A tryptophan sits at the end of a run of hydrophobic strand residues on our target, an FHA domain-containing protein from Meloidogyne. Against it lies a helical minibinder of 72 residues.

Here is the target: MSFANSIPSIIPSSSTLTSPIITTCENINETSPYKQDNQQQQQNNLNQTRSSPTSVGTPKETSNAGKQPPSKSYCILTPCSNSHPFEERRILVGRSEENAVKIGRSIVRLQPAHSNAIFDCKVLSRNHAILWMNDDVHFIIKDTRSSNGTFINNDRLSLSGEESEPRELFSGDILQLGVEIVDNAKKGFLKCFNFYFFVILWFEMTNYLFLNNI

And here is our starting binder: DKEELLKLQEQLDEMRKDFPQLNKNSQEKVRKLFREVVKVYKKGKNDEEEVIKKLKEILKKLQEVFREDLKQ

That tryptophan is target W202. Every structure and binding effect you will meet comes from computation, with no laboratory test behind it. Each design changes the best binder so far, which we call the reference.

## Design 1

K24H/V38W/E48I leaves predicted binding about unchanged. On binder helix 2, the larger W38 keeps target L201 and reaches V137, F139 and V199. Binder I48 settles against target F210, but H24 lets go of target T23 and T24. Gains and losses may cancel, and we keep the starting binder.

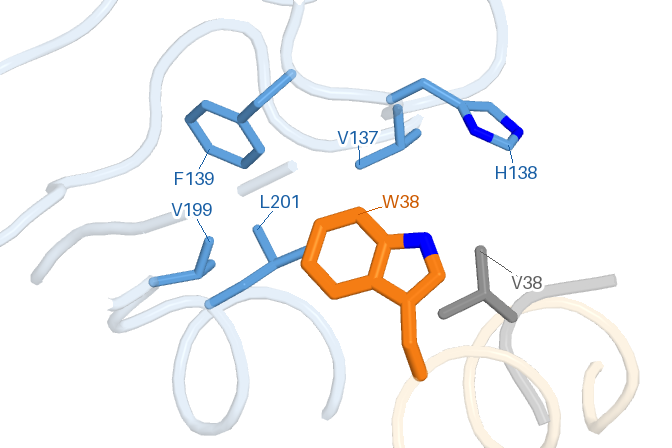
V38W near target V137, F139, V199 and L201, with the old side chain gray, the new one orange and the target blue. These views use one predicted model apiece and draw its polar contacts as dashes; the description keeps to bonds found in a majority of the models.

## Design 2

F34K/E48V is expected to lower affinity sharply. Binder F34 rests on target S171 in the reference, while E48 only grazes target F210. The variant cannot be placed reliably. Trading an interface ring for a charge is a plausible cause, though the changes come together.

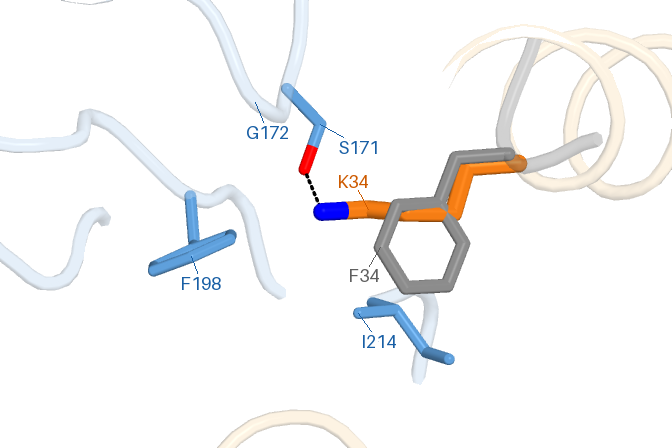
F34K beside target S171, G172 and F198.

## Design 3

The predicted interface for L6G/L12Q/R16N is far worse than the reference's. The binder docks differently, with Q12 still on target W202 and N16 keeping target F198 but losing I76. Glycine may also loosen helix 1, which carries all three changes.

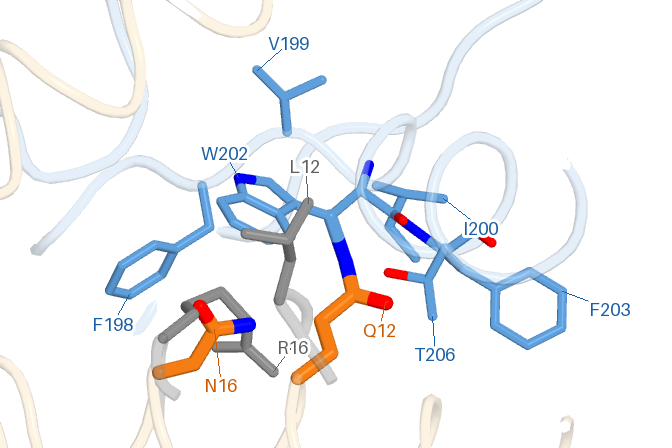
R16N and L12Q near target F198, W202 and F203.

## Design 4

In modelled binding, R16D/Y41M/E48W is a large step backward. No dependable arrangement emerges. Aspartate may be too short to replace binder R16 across target I76 and F198, and methionine lacks the ring that Y41 lays against target W202 and M205.

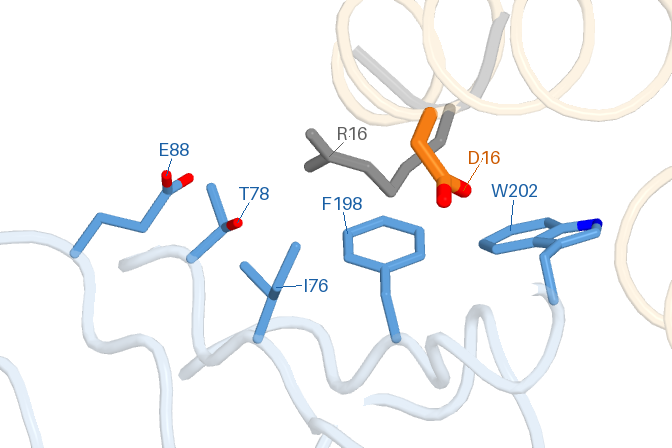
R16D, overlaid on the reference pose, near target I76, E88 and F198.

## Design 5

Next comes R16Y/K42R, and the predicted verdict is an improved binder. Y16 keeps target I76 and F198 and adds I200, a hydrophobic patch that plausibly suits a ring. R42 gives up a hydrogen bond to target D136's backbone, keeps one to H138 and gains a salt bridge with E168. As the binder shifts, its D13 also bonds to target L201's backbone. This pair becomes our reference.

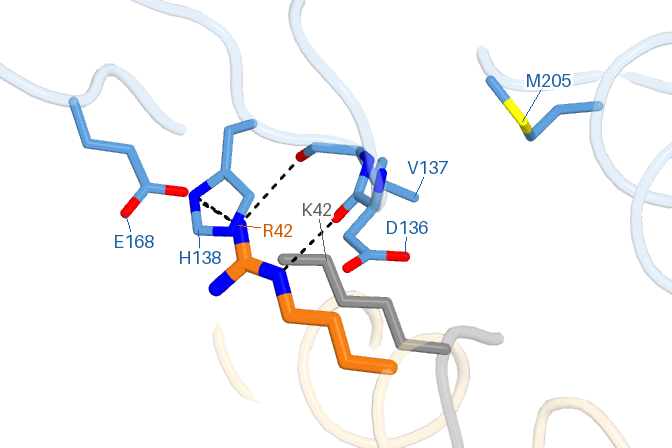
K42R among target D136, H138 and E168.

## Design 6

Y16E/R35K/D47E weakens predicted binding. Binder E16 hydrogen-bonds to target S171 but leaves I76 and I200. K35 stays on target F170 without arginine's salt bridge to D173. Position 47 is peripheral, so those losses are the likelier explanation.

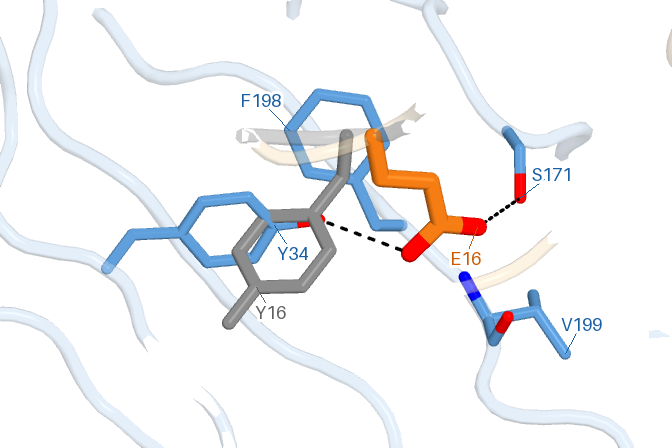
Y16E beside target S171, F198 and V199.

## Design 7

We expect much lower affinity from L6A/Y16E/F19L. In the reference, binder L6 meets target F203, while Y16 and F19 share target F198. Shrinking or charging these side chains probably removes too much hydrophobic surface, but there is no trustworthy new pose to inspect.

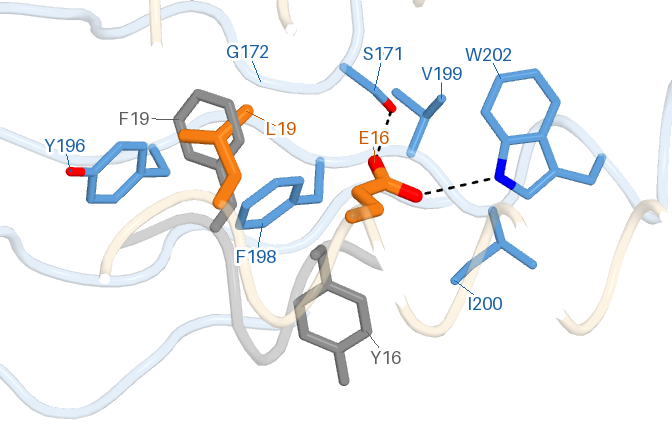
Y16E and F19L near target Y196, F198 and I200.

## Design 8

With Y16F/R42M, the computed interface looks far poorer. Methionine cannot reproduce binder R42's bonds to target H138 and E168, and phenylalanine drops the tyrosine hydroxyl. With the docking uncertain, we cannot divide the blame.

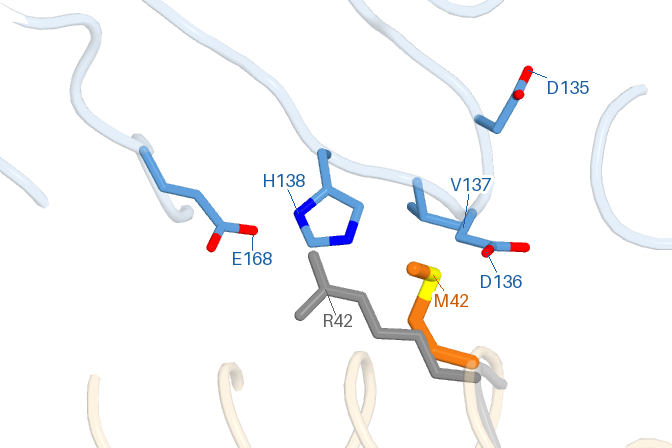
R42M, overlaid on the reference pose, beside target H138 and E168.

## Design 9

For predicted binding, V38W/N46T is a step backward. Binder position 38 trades target F170 for V137 and L201, and position 46 loses a faint touch on target N213. The pose shifts, perhaps to accommodate tryptophan, which again comes without an overall gain.

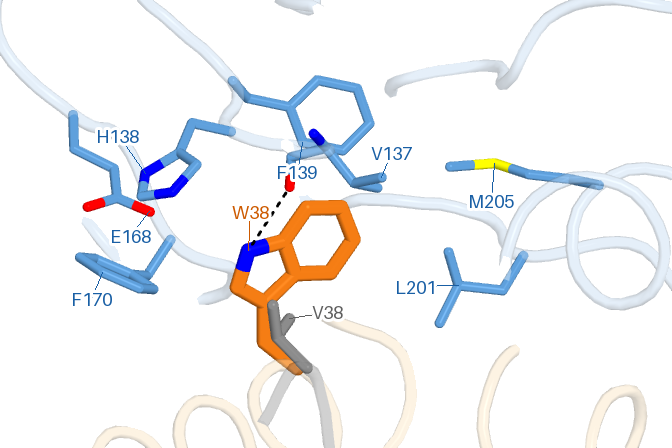
V38W among target V137, F170 and L201.

## Design 10

For Y16W/R35N, the computed verdict is a badly impaired binder. It adopts another pose, where W16 reaches target E88 but loses I200. N35 bonds to target S171's backbone, abandoning F170 and the D173 salt bridge. Either the bulkier ring or the shorter, neutral asparagine could be responsible.

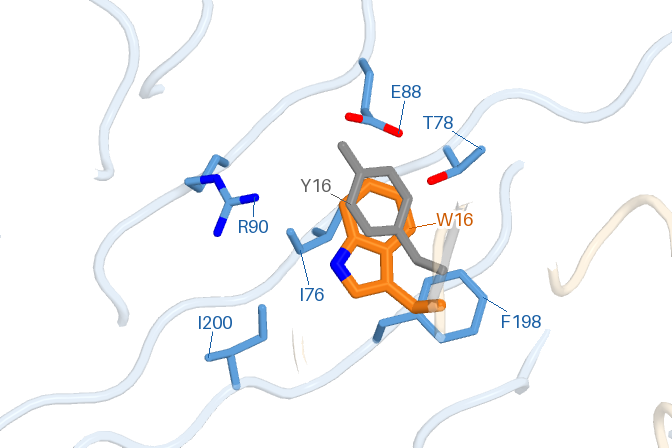
Y16W near target I76, E88, F198 and I200.

## Design 11

E10I/R31Y greatly weakens modelled binding. Binder position 10 only brushes target W202, before and after. Y31 hydrogen-bonds to target D173 but loses arginine's bond to the G172 backbone. A positive side chain may suit this acidic neighborhood better.

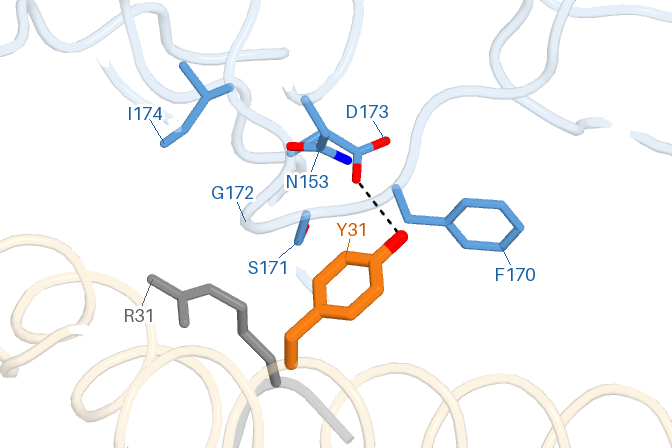
R31Y beside target G172 and D173.

## Design 12

Q27K/R31K is expected to reduce affinity severely. Binder K27 retains a hydrogen bond to target Y196 but stops packing against it. K31 still touches target G172, without the backbone bond. These modest losses hardly explain so large a drop.

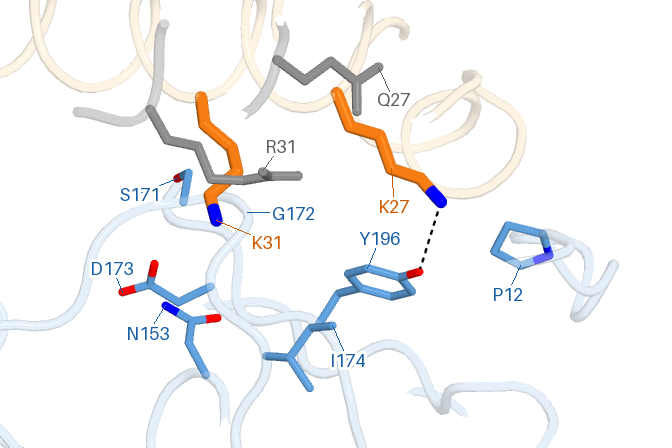
R31K and Q27K near target G172, D173 and Y196.

## Design 13

The modelled interface for L6K/D13E/R31K falls far below the reference's. In a different pose, binder K6 leaves target F203, E13 lacks aspartate's backbone bonds to target L201 and W202, and K31 slips off target G172. Both helices lose contacts, so no single change stands out.

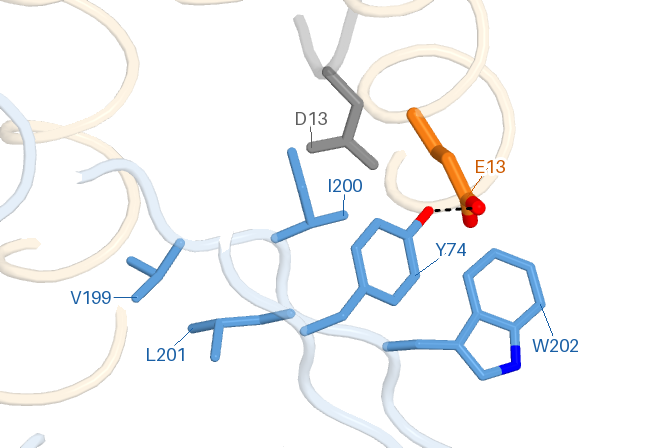
D13E alongside target I200, L201 and W202.

## Design 14

In predicted binding, D13E/Q27K is an improvement. The binder repositions, and its E13 stays on target I200 while exchanging backbone bonds for a salt bridge with R90, perhaps thanks to glutamate's extra reach. K27 keeps the bond to target Y196. Notice that both changes appeared in losing designs, so their company matters. We carry both forward.

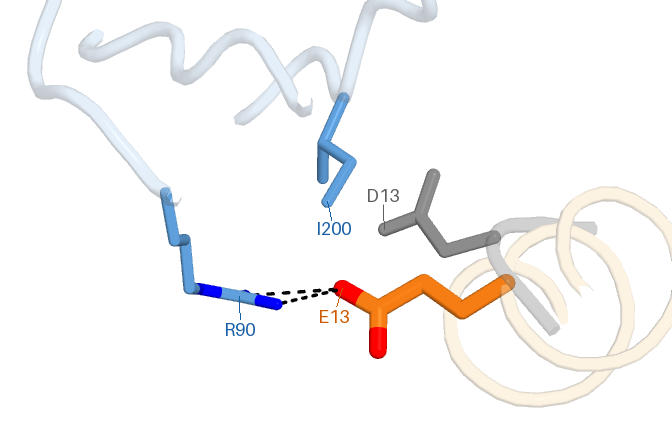
D13E with target R90 and I200.

## Design 15

Now take Q9E/E13A: the prediction is a much poorer binder. Alanine cannot bridge to target R90, and binder E9 loses glutamine's close fit against target I200 and W202. The docking changes, suggesting that helix 1 has lost its hold on this strand.

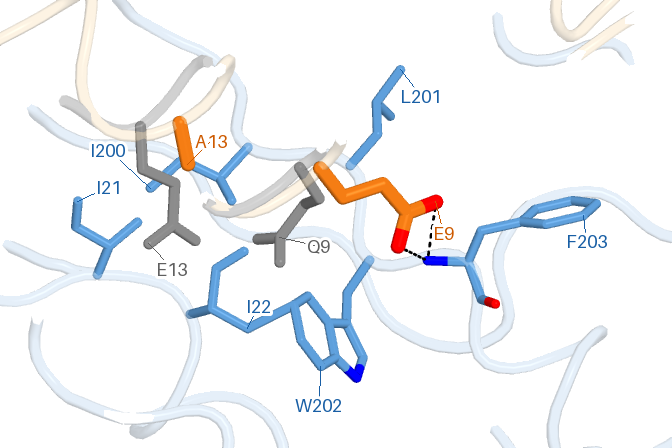
E13A and Q9E near target I200, L201 and W202.

## Design 16

L6Q/Y16F leaves computed binding roughly level. Binder Q6 eases away from target W202. F16 stays on target F198 and V199 but loses the hydrogen bonds to S171 and the V199 backbone. The ring therefore seems to matter more than its hydroxyl here. Our reference stands.

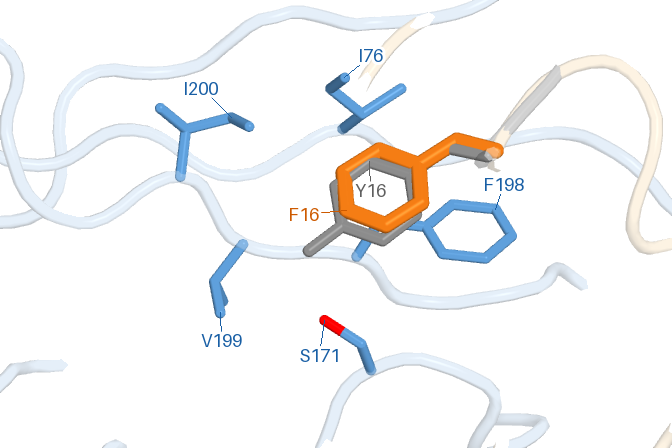
Y16F beside target S171, F198 and V199.

## Design 17

F34H/N46L is expected to cost a great deal of affinity. Binder H34 hydrogen-bonds to target S171 but leaves F198, while binder Y16 loses its bonds to target S171 and V199. Position 46 makes no lasting contact either way, so histidine may be disrupting a shared site.

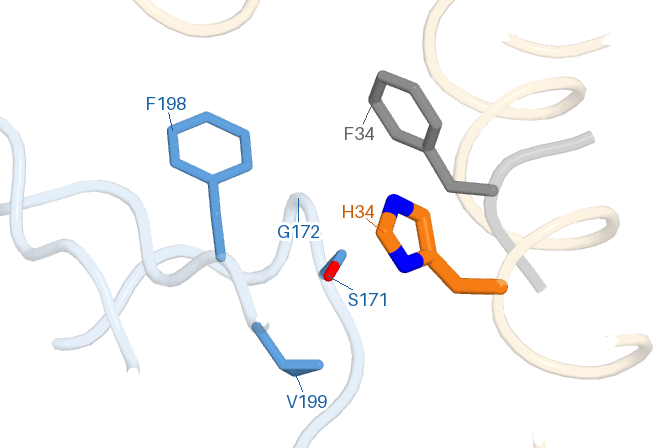
F34H near target S171, F198 and V199.

## Design 18

The predicted interface for K2Q/R31K/N46F is better than the reference's. Binder K31 keeps arginine's salt bridge to target D173 but loses the G172 backbone bond. Q2 only skims the target, and F46 has no stable contact. A shift brings binder V38 onto target L201 and takes binder V51 off target F203. The contacts do not clearly explain the gain, but all three changes stay.

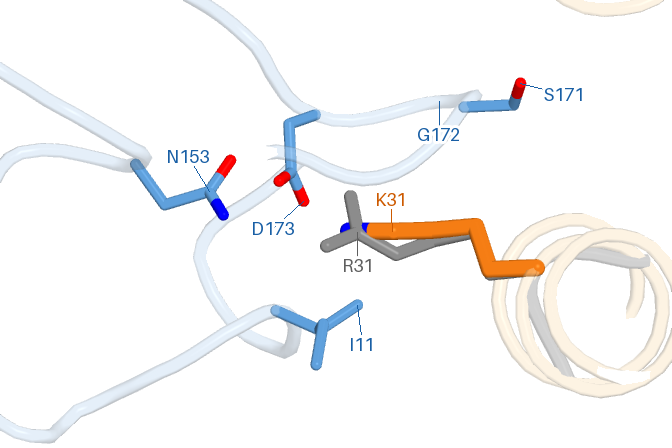
R31K beside target G172 and D173.

## What this target wants

Design 18 is our best overall, predicted to bind far better than the start. It carries K2Q/D13E/R16Y/Q27K/R31K/K42R/N46F.

Here is its sequence: DQEELLKLQEQLEEMYKDFPQLNKNSKEKVKKLFREVVKVYRKGKFDEEEVIKKLKEILKKLQEVFREDLKQ

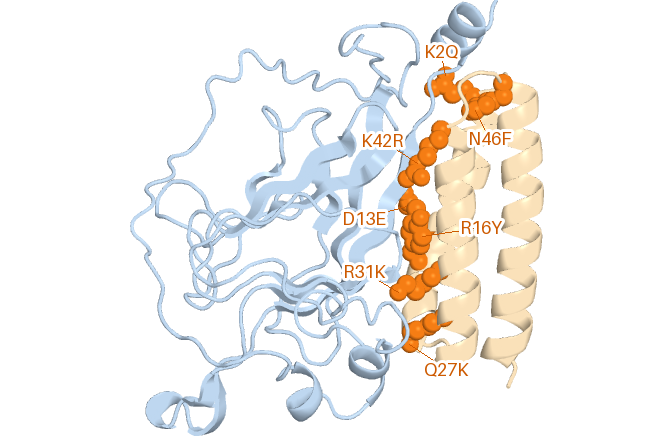
The final complex, with the target pale blue, the binder pale orange and side chains that differ from the start as orange spheres.

The predictions favor an aromatic center, with binder Y16, F19 and F34 gathered around target F198. Position 16 appears to suit tyrosine, or phenylalanine in some settings. Nearby, binder L5, L6, Q9, L12, V38 and Y41 cover the hydrophobic stretch from target I200 to F203.

Around that center, they favor long, complementary charges: binder E13 for target R90, R42 for target E168, and arginine or, depending on context, lysine at 31 for target D173. Binder R35 lies against target F170.

They argue against small or acidic residues at binder position 16, polar replacements for F34, and stripping charge from positions 13, 31, 35 or 42. Tryptophan at 16 or 38 brings no evident benefit. These lessons are inferred from combined changes, so judge each side chain together with its neighbors and the pose they produce.